The starting design is a 93-residue helical minibinder, modelled against the ferric uptake regulation protein. Every structure and outcome described here is a prediction, and none rests on a laboratory measurement.

Target sequence: MNRTQKQKVELLCQQRGVRLTPQRLTVLELIVTHQGAISAYDLLEQLKQIEPQAKPPTIYRALDFLVTQGFVHKVESINSYISCCVIGEHAHFSQLFICRTCDDVVEFHDNDITKQLTKHAEQIGFSVENHIVETHGTCKTCLSNNKKN

Starting design: SRFGVSAEEFARAMKEELPEMYEEFLRFFRPEEPDEDDEEHRRRLRRAIARGEEPRLAERFYRRAQQDELLRMFRLGYSEEEYQRFRRILRRR

A model of the two together, with the target as the first chain:
Amino acid sequence: MNRTQKQKVELLCQQRGVRLTPQRLTVLELIVTHQGAISAYDLLEQLKQIEPQAKPPTIYRALDFLVTQGFVHKVESINSYISCCVIGEHAHFSQLFICRTCDDVVEFHDNDITKQLTKHAEQIGFSVENHIVETHGTCKTCLSNNKKN
Amino acid sequence: SRFGVSAEEFARAMKEELPEMYEEFLRFFRPEEPDEDDEEHRRRLRRAIARGEEPRLAERFYRRAQQDELLRMFRLGYSEEEYQRFRRILRRR
Repeated sequence: MNRTQKQKVELLCQQRGVRLTPQRLTVLELIVTHQGAISAYDLLEQLKQIEPQAKPPTIYRALDFLVTQGFVHKVESINSYISCCVIGEHAHFSQLFICRTCDDVVEFHDNDITKQLTKHAEQIGFSVENHIVETHGTCKTCLSNNKKN
Repeated sequence: SRFGVSAEEFARAMKEELPEMYEEFLRFFRPEEPDEDDEEHRRRLRRAIARGEEPRLAERFYRRAQQDELLRMFRLGYSEEEYQRFRRILRRR
């Protein structure tokens, strides 16, 4: 994670009155440096290489913090986590394309999708706190490989 | 209980036989204070346990302990001996 991204995360935590502990920062950095989605199991395994006394609650509590703050998204369909590509107030409203073949995840933020969901929720009196729309398919790379074979 | 060993009996056995694991397990259910680090959270949890504030946590603890993913995570985080003792308590025979 570069210095600019780290400084932004630290500033947001300060503004929100929450603490970015060294352990929470370490877990975030493990997720940011991982290519693709990573499970809580693999995160604990990696964290134990740095902090041998880390226990399962250590990871789950850090992940809960990081997801709540919008620094990380849980990809429910594959029970894994990705770093958020847009760190800020809109991180709670995201759309994901998930490749069925390689599990690659592409995050994007379409305001029209968000507005339509919010509009429907308002019409029935539902209060939206966040949403993650998971869409499954086949990525460009996997489509190219299938055509060659 | 109707669904096997009670959550309270399970929690009592955990407290007696695996007290450090029991404390870590309870950390799932005690929310953090805004500026609390990991060690401060552990200390606050220990004080709450000493005051007898765990009956609701015992039921949540028991239900959570039966989840397959959590069992895999705990196997990774503890020695094989500790893990097998935990499994024996969970499955009481």

The binder sits on the target mainly through its second and fifth helices. From helix 2, Phe28 lies against target Pro56, Pro57 and Tyr60. From helix 5, Met73 and Leu76 cover the surface around target Tyr41 and Leu44, while binder Glu69 hydrogen-bonds to target Tyr60 and Asn79. Acidic binder residues pair with the target's Arg19, Arg24 and Arg61.

Each candidate carries one or two swaps in the binder and is compared with the reference, the best design up to that point.

## Candidate 1: position 64

Binder Arg64, in helix 4, only grazes target Tyr60. What does Arg64→Leu do?

Result: The candidate ranks about level with the start, which remains the reference. Leu64 finds no lasting contact. Target Tyr60 gains packing from binder Leu70 but loses its hydrogen bond to binder Glu69, so small shifts may cancel out.

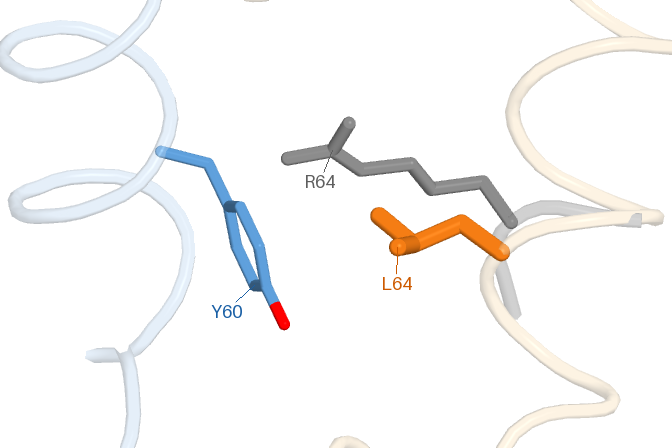
Arg64→Leu near target Tyr60, with the old binder overlaid on the new pose, the old side chain gray, the new one orange and the target residue blue. The close-ups each come from a single predicted structure, whose polar contacts are dashed; the discussion ignores those that don't recur across predictions.

## Candidate 2: position 69

Binder Glu69 hydrogen-bonds to target Tyr60 and Asn79. What follows from reversing its charge with Glu69→Lys?

Result: Predicted affinity decreases sharply, and the swap is dropped. The binder can no longer be placed reliably on the target. A likely cause is that lysine's side chain cannot accept hydrogen bonds as glutamate's does.

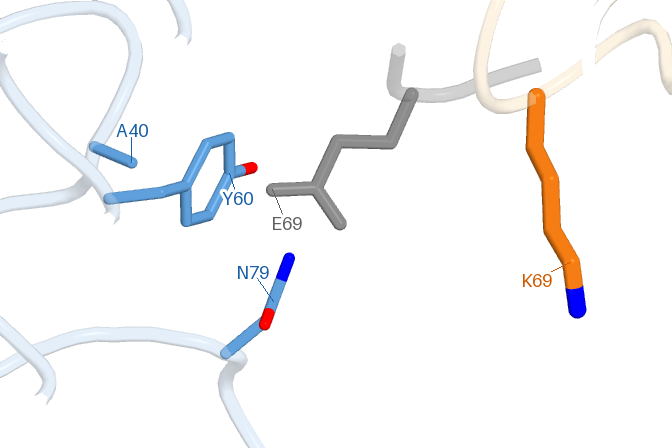
Glu69→Lys with target Ala40, Tyr60 and Asn79.

## Candidate 3: positions 28 and 32

Binder Phe28 rests on target Pro56, Pro57 and Tyr60, and binder Glu32, in a loop, forms salt bridges with target Arg24 and Arg61. How do Phe28→Tyr and Glu32→Lys fare together?

Result: The pair ranks far lower and is set aside. No trustworthy binding arrangement emerges. Lysine facing two arginines plausibly brings repulsion, although the added hydroxyl at position 28 could also contribute.

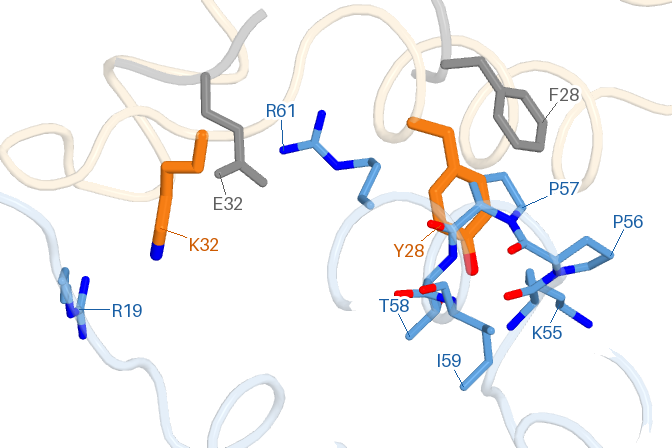
Phe28→Tyr and Glu32→Lys, overlaid on the earlier pose, near target Arg19, Pro56, Pro57 and Arg61.

## Candidate 4: position 74

Binder Phe74, in helix 5, leans on target Pro56. What happens with Phe74→Ile?

Result: The modelled interface improves, and this candidate becomes the reference. Ile74 hardly reaches Pro56, but binder Leu70 now meets target Tyr60 and binder Phe28 meets target Arg61. The smaller side chain may let its neighbours settle closer.

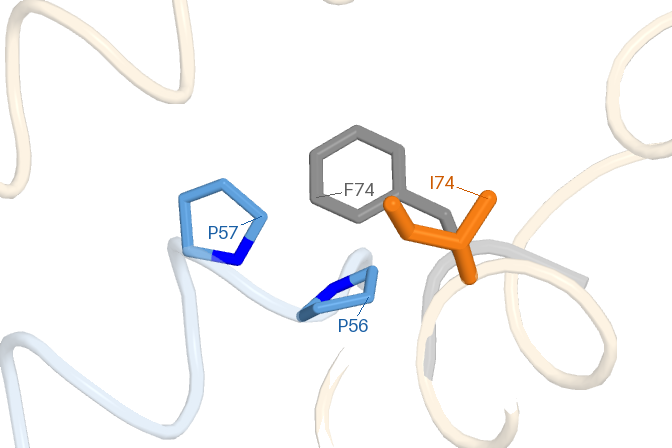
Phe74→Ile beside target Pro56 and Pro57.

## Candidate 5: positions 69 and 70

In the reference, Glu69 hydrogen-bonds to target Asn79 and Leu70 lies against target Tyr60. What is the effect of Glu69→Asn with Leu70→Val?

Result: This candidate is predicted to bind more weakly, so neither swap stays. Both new side chains only brush their former partners. Each is shorter than the one it replaces, which suggests lost reach at either or both positions.

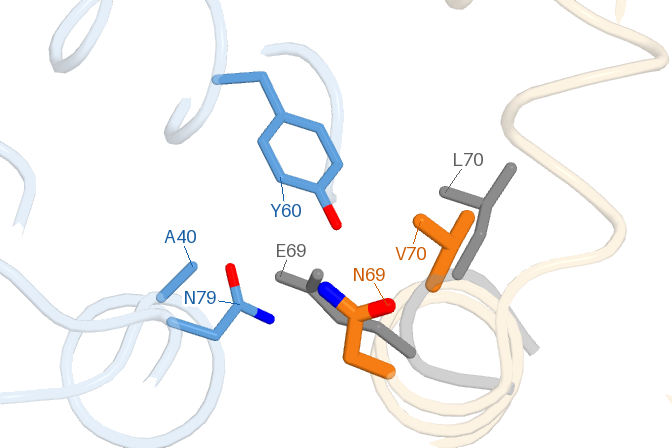
Glu69→Asn and Leu70→Val with target Ala40, Tyr60 and Asn79.

## Candidate 6: positions 69 and 78

Binder Glu69 bonds to target Asn79, while binder Tyr78, in a loop, covers target Lys55 and Pro56. Where do Glu69→Tyr and Tyr78→Phe leave the design?

Result: It ranks far below the reference, and its position on the target becomes uncertain. A bulky ring may fit poorly in the polar site that glutamate occupies, though the loss of the Tyr78 hydroxyl is not tested separately.

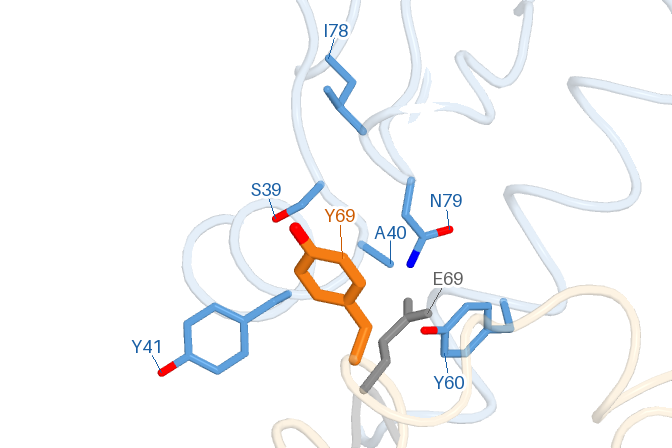
Glu69→Tyr among target Ala40, Tyr41, Tyr60 and Asn79.

## Candidate 7: position 25

Binder Phe25, in helix 2, sits against target Pro56 and Pro57. Does adding a hydroxyl through Phe25→Tyr matter?

Result: Predicted affinity decreases steeply, and phenylalanine stays. Tyr25 touches the same two prolines, so the contacts do not explain the loss. One possibility is that the hydroxyl is buried without a hydrogen-bond partner.

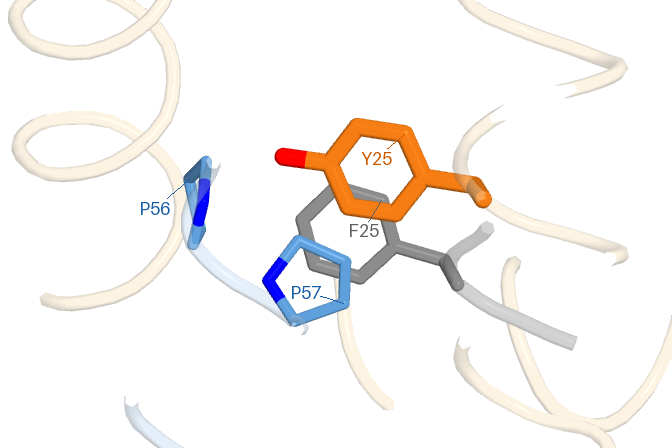
Phe25→Tyr beside target Pro56 and Pro57.

## Candidate 8: position 73

Binder Met73 nestles among target Ala40, Tyr41, Leu44, Pro56 and Tyr60. How does Met73→Ile compare?

Result: The modelled interface deteriorates, and the swap is not kept. Ile73 reaches the same residues, although binder Phe28 loses touch with target Arg61. Flexible methionine probably follows this surface better than a stiffer, β-branched side chain.

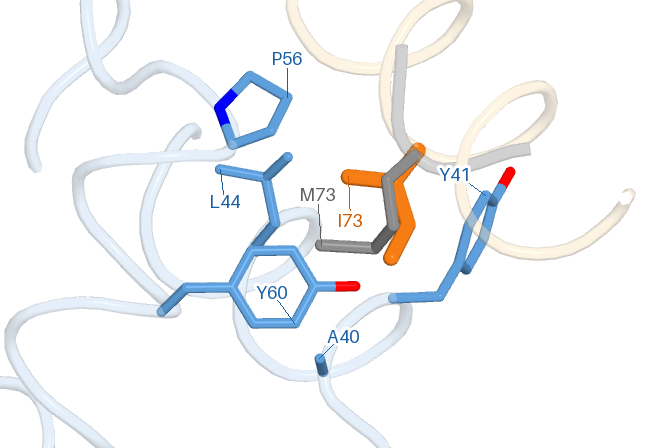
Met73→Ile among target Ala40, Tyr41, Leu44, Pro56 and Tyr60.

## Candidate 9: positions 27 and 64

Binder Arg27 lies close to another positive charge, target Arg61, and binder Arg64 skims target Tyr60. What comes of Arg27→Tyr with Arg64→Leu?

Result: The candidate is predicted to bind more tightly, and both swaps enter the reference. Tyr27 lies along target Arg61 and hydrogen-bonds to it through the binder backbone, while binder Leu64 and Phe25 now meet target Tyr60. Relief of charge repulsion is a plausible reason. Arg64→Leu alone makes little difference in the starting design, but it may contribute in this setting.

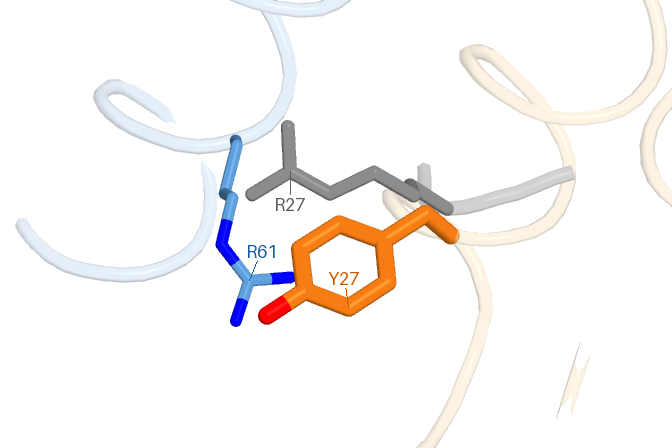
Arg27→Tyr beside target Arg61.

## Candidate 10: positions 25 and 77

Binder Phe25 now contacts target Pro56, Pro57 and Tyr60, and binder Gly77 lies just within reach of target Lys48, Ala54, Lys55 and Pro56. What do Phe25→Met and Gly77→Asp bring?

Result: Much weaker binding is predicted, and both are discarded. The binder has no dependable placement. Losing the aromatic ring, pushing a charge into the space beside glycine, or both could be responsible.

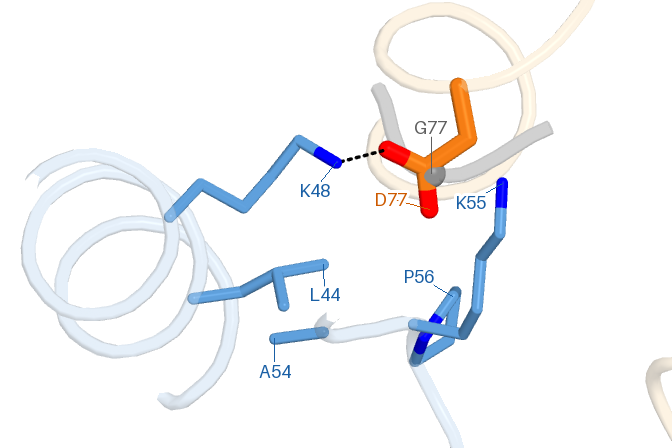
Gly77→Asp with target Leu44, Lys48, Ala54, Lys55 and Pro56.

## Candidate 11: positions 32 and 76

Binder Glu32 pairs with target Arg24 and Arg61, and binder Leu76 lies across target Tyr41, Leu44, Glu45 and Lys48. How does the design respond to Glu32→Asp and Leu76→Gln?

Result: It ranks lower, leaving the reference in place. Asp32 keeps both salt bridges, and Gln76 adds hydrogen bonds with target Tyr41, Glu45 and Lys48, but helix 2 loses some packing on target Pro57 and Tyr60. The new bonds may not repay the cost of taking a polar group out of water, though the shorter Asp32 could also matter.

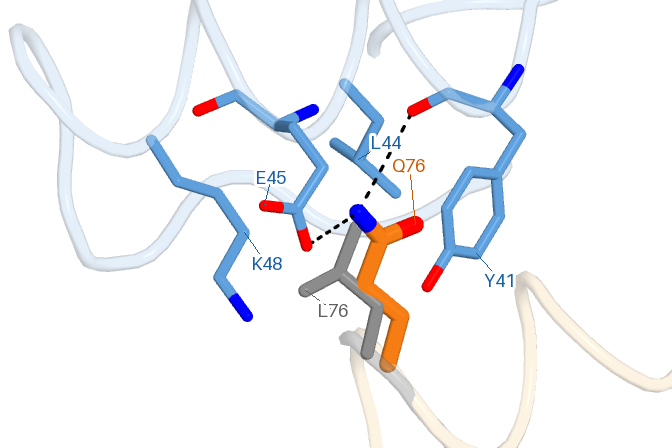
Leu76→Gln with target Tyr41, Leu44, Glu45 and Lys48.

## Candidate 12: position 77

Binder Gly77 makes only glancing contact with target Lys48 and the loop from Ala54 to Pro56. What does Gly77→Glu do?

Result: The modelled interface deteriorates greatly, and glycine stays. Glu77 gains a salt bridge to target Lys48 and touches target Leu44 and Pro56. However, binder Phe25 and Leu70 leave target Tyr60, and binder Tyr27 no longer lies against target Arg61. Despite other new contacts, the added bulk seems to push the binder into a poorer fit.

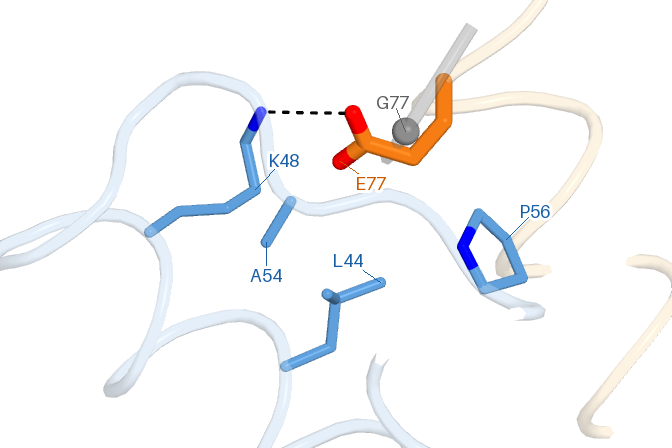
Gly77→Glu with target Leu44, Lys48, Ala54 and Pro56.

## Candidate 13: positions 25 and 64

Binder Phe25 and Leu64 both touch target Tyr60, and Phe25 also meets target Pro56 and Pro57. What follows from Phe25→Leu with Leu64→Arg?

Result: Predicted affinity decreases, so the reference stands. Leu25 retains only target Pro57, and Arg64 merely grazes target Lys74. Thinner nonpolar cover over Tyr60 is a likely cause, and either swap could contribute.

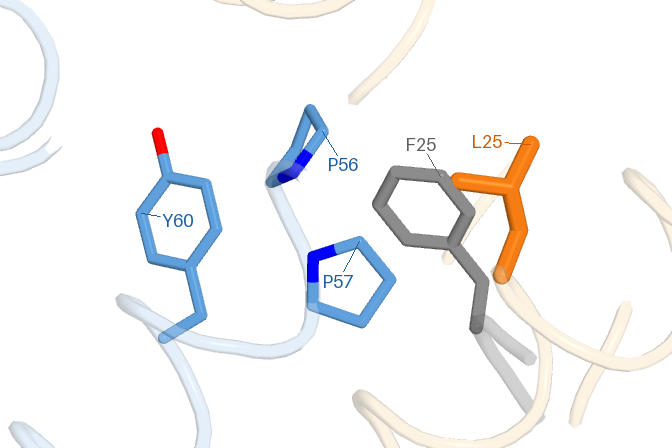
Phe25→Leu with target Pro56, Pro57 and Tyr60.

## Candidate 14: positions 24 and 27

Binder Glu24 forms a salt bridge with target Lys55 and touches target Pro57, while binder Tyr27 lies along target Arg61. Do Glu24→Asp and Tyr27→Phe change the ranking?

Result: The ranking hardly moves, and the reference is retained. Asp24 loses the salt bridge but keeps Pro57, and Phe27 preserves both the packing and the backbone hydrogen bond with Arg61. Neither that salt bridge nor the tyrosine hydroxyl appears essential.

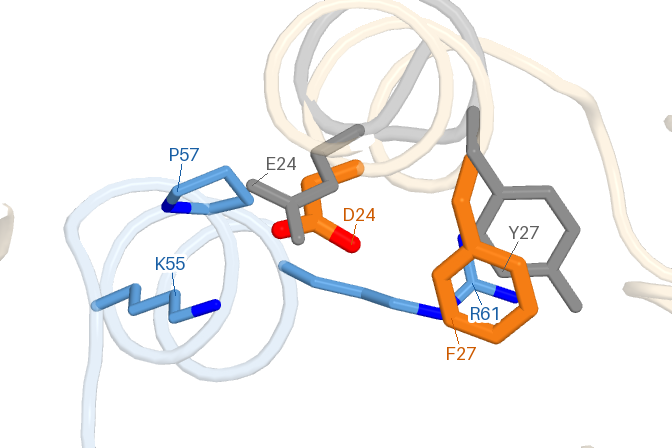
Glu24→Asp and Tyr27→Phe with target Lys55, Pro57 and Arg61.

## Candidate 15: position 28

Binder Phe28 presses on target Tyr60 and Arg61. What happens when Phe28→Ala removes its ring?

Result: The candidate ranks higher and becomes the reference. Ala28 tucks against target Pro57 and Arg61, and its backbone hydrogen-bonds to Arg61. Binder Phe29 now covers target Tyr60, and binder Arg60 forms a salt bridge with target Asp64. The ring may have been keeping helix 2 from its best fit.

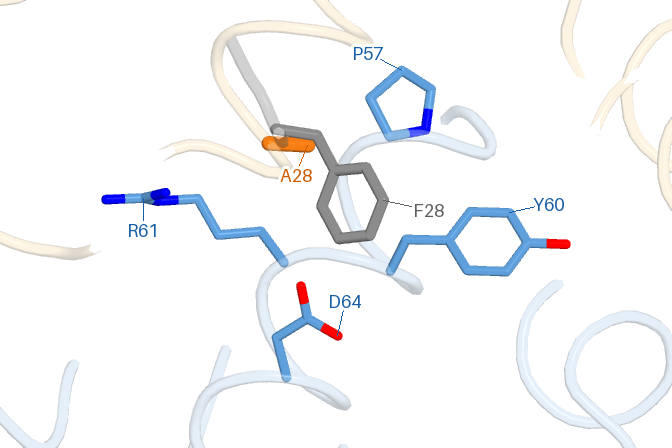
Phe28→Ala with target Pro57, Tyr60, Arg61 and Asp64.

## Candidate 16: position 67

Binder Gln67, in a loop, lightly brushes target Asn79. What is the effect of Gln67→Thr?

Result: Predicted affinity is essentially unchanged, and the swap is not carried forward. Thr67 has no stable partner, and binder Glu69 trades its contacts with target Tyr41 for a hydrogen bond to target Tyr60. Position 67 seems peripheral.

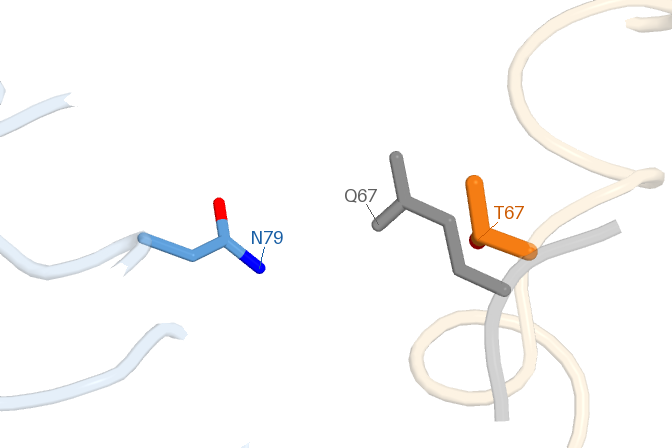
Gln67→Thr near target Asn79.

## What the predictions favor

The best design is candidate 15, which carries Arg27→Tyr, Phe28→Ala, Arg64→Leu and Phe74→Ile. It ranks far higher than the start, and its interface is modelled with confidence.

Final design: SRFGVSAEEFARAMKEELPEMYEEFLYAFRPEEPDEDDEEHRRRLRRAIARGEEPRLAERFYRLAQQDELLRMIRLGYSEEEYQRFRRILRRR

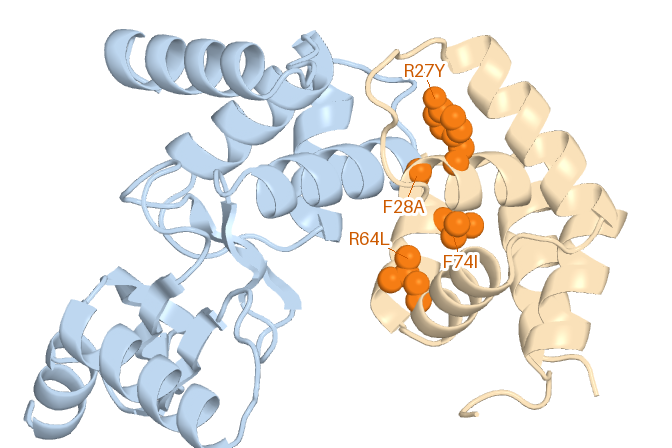
The whole final complex, with the target pale blue, the binder pale orange and the side chains that differ from the start as orange spheres.

The predictions favor nonpolar cover over target Pro56, Pro57 and Tyr60, extending to Tyr41 and Leu44. On the binder, that means phenylalanine at 25 and flexible methionine at 73, supported by Phe29, Tyr78 and leucines at 64, 70 and 76. Larger is not always better: alanine at 28 and isoleucine at 74 both outrank phenylalanine, and glycine is preferred at 77, probably because each leaves room for its neighbours to fit.

Around this patch, the favored binder has glutamate at 69 to reach target Asn79 and an acidic residue at 32 facing target Arg24. It meets target Arg61 with backbone hydrogen bonds and an uncharged aromatic ring at 27.

Single swaps argue against a hydroxyl on the ring at binder position 25, lysine at 69, isoleucine at 73 and glutamate at 77. Paired swaps suggest, less firmly, avoiding a positive charge at 27 or 32, shorter side chains at 69 and 70, and a polar one at 76. The predictions also disfavor a new salt bridge or hydrogen bond that comes at the expense of packing around target Tyr60.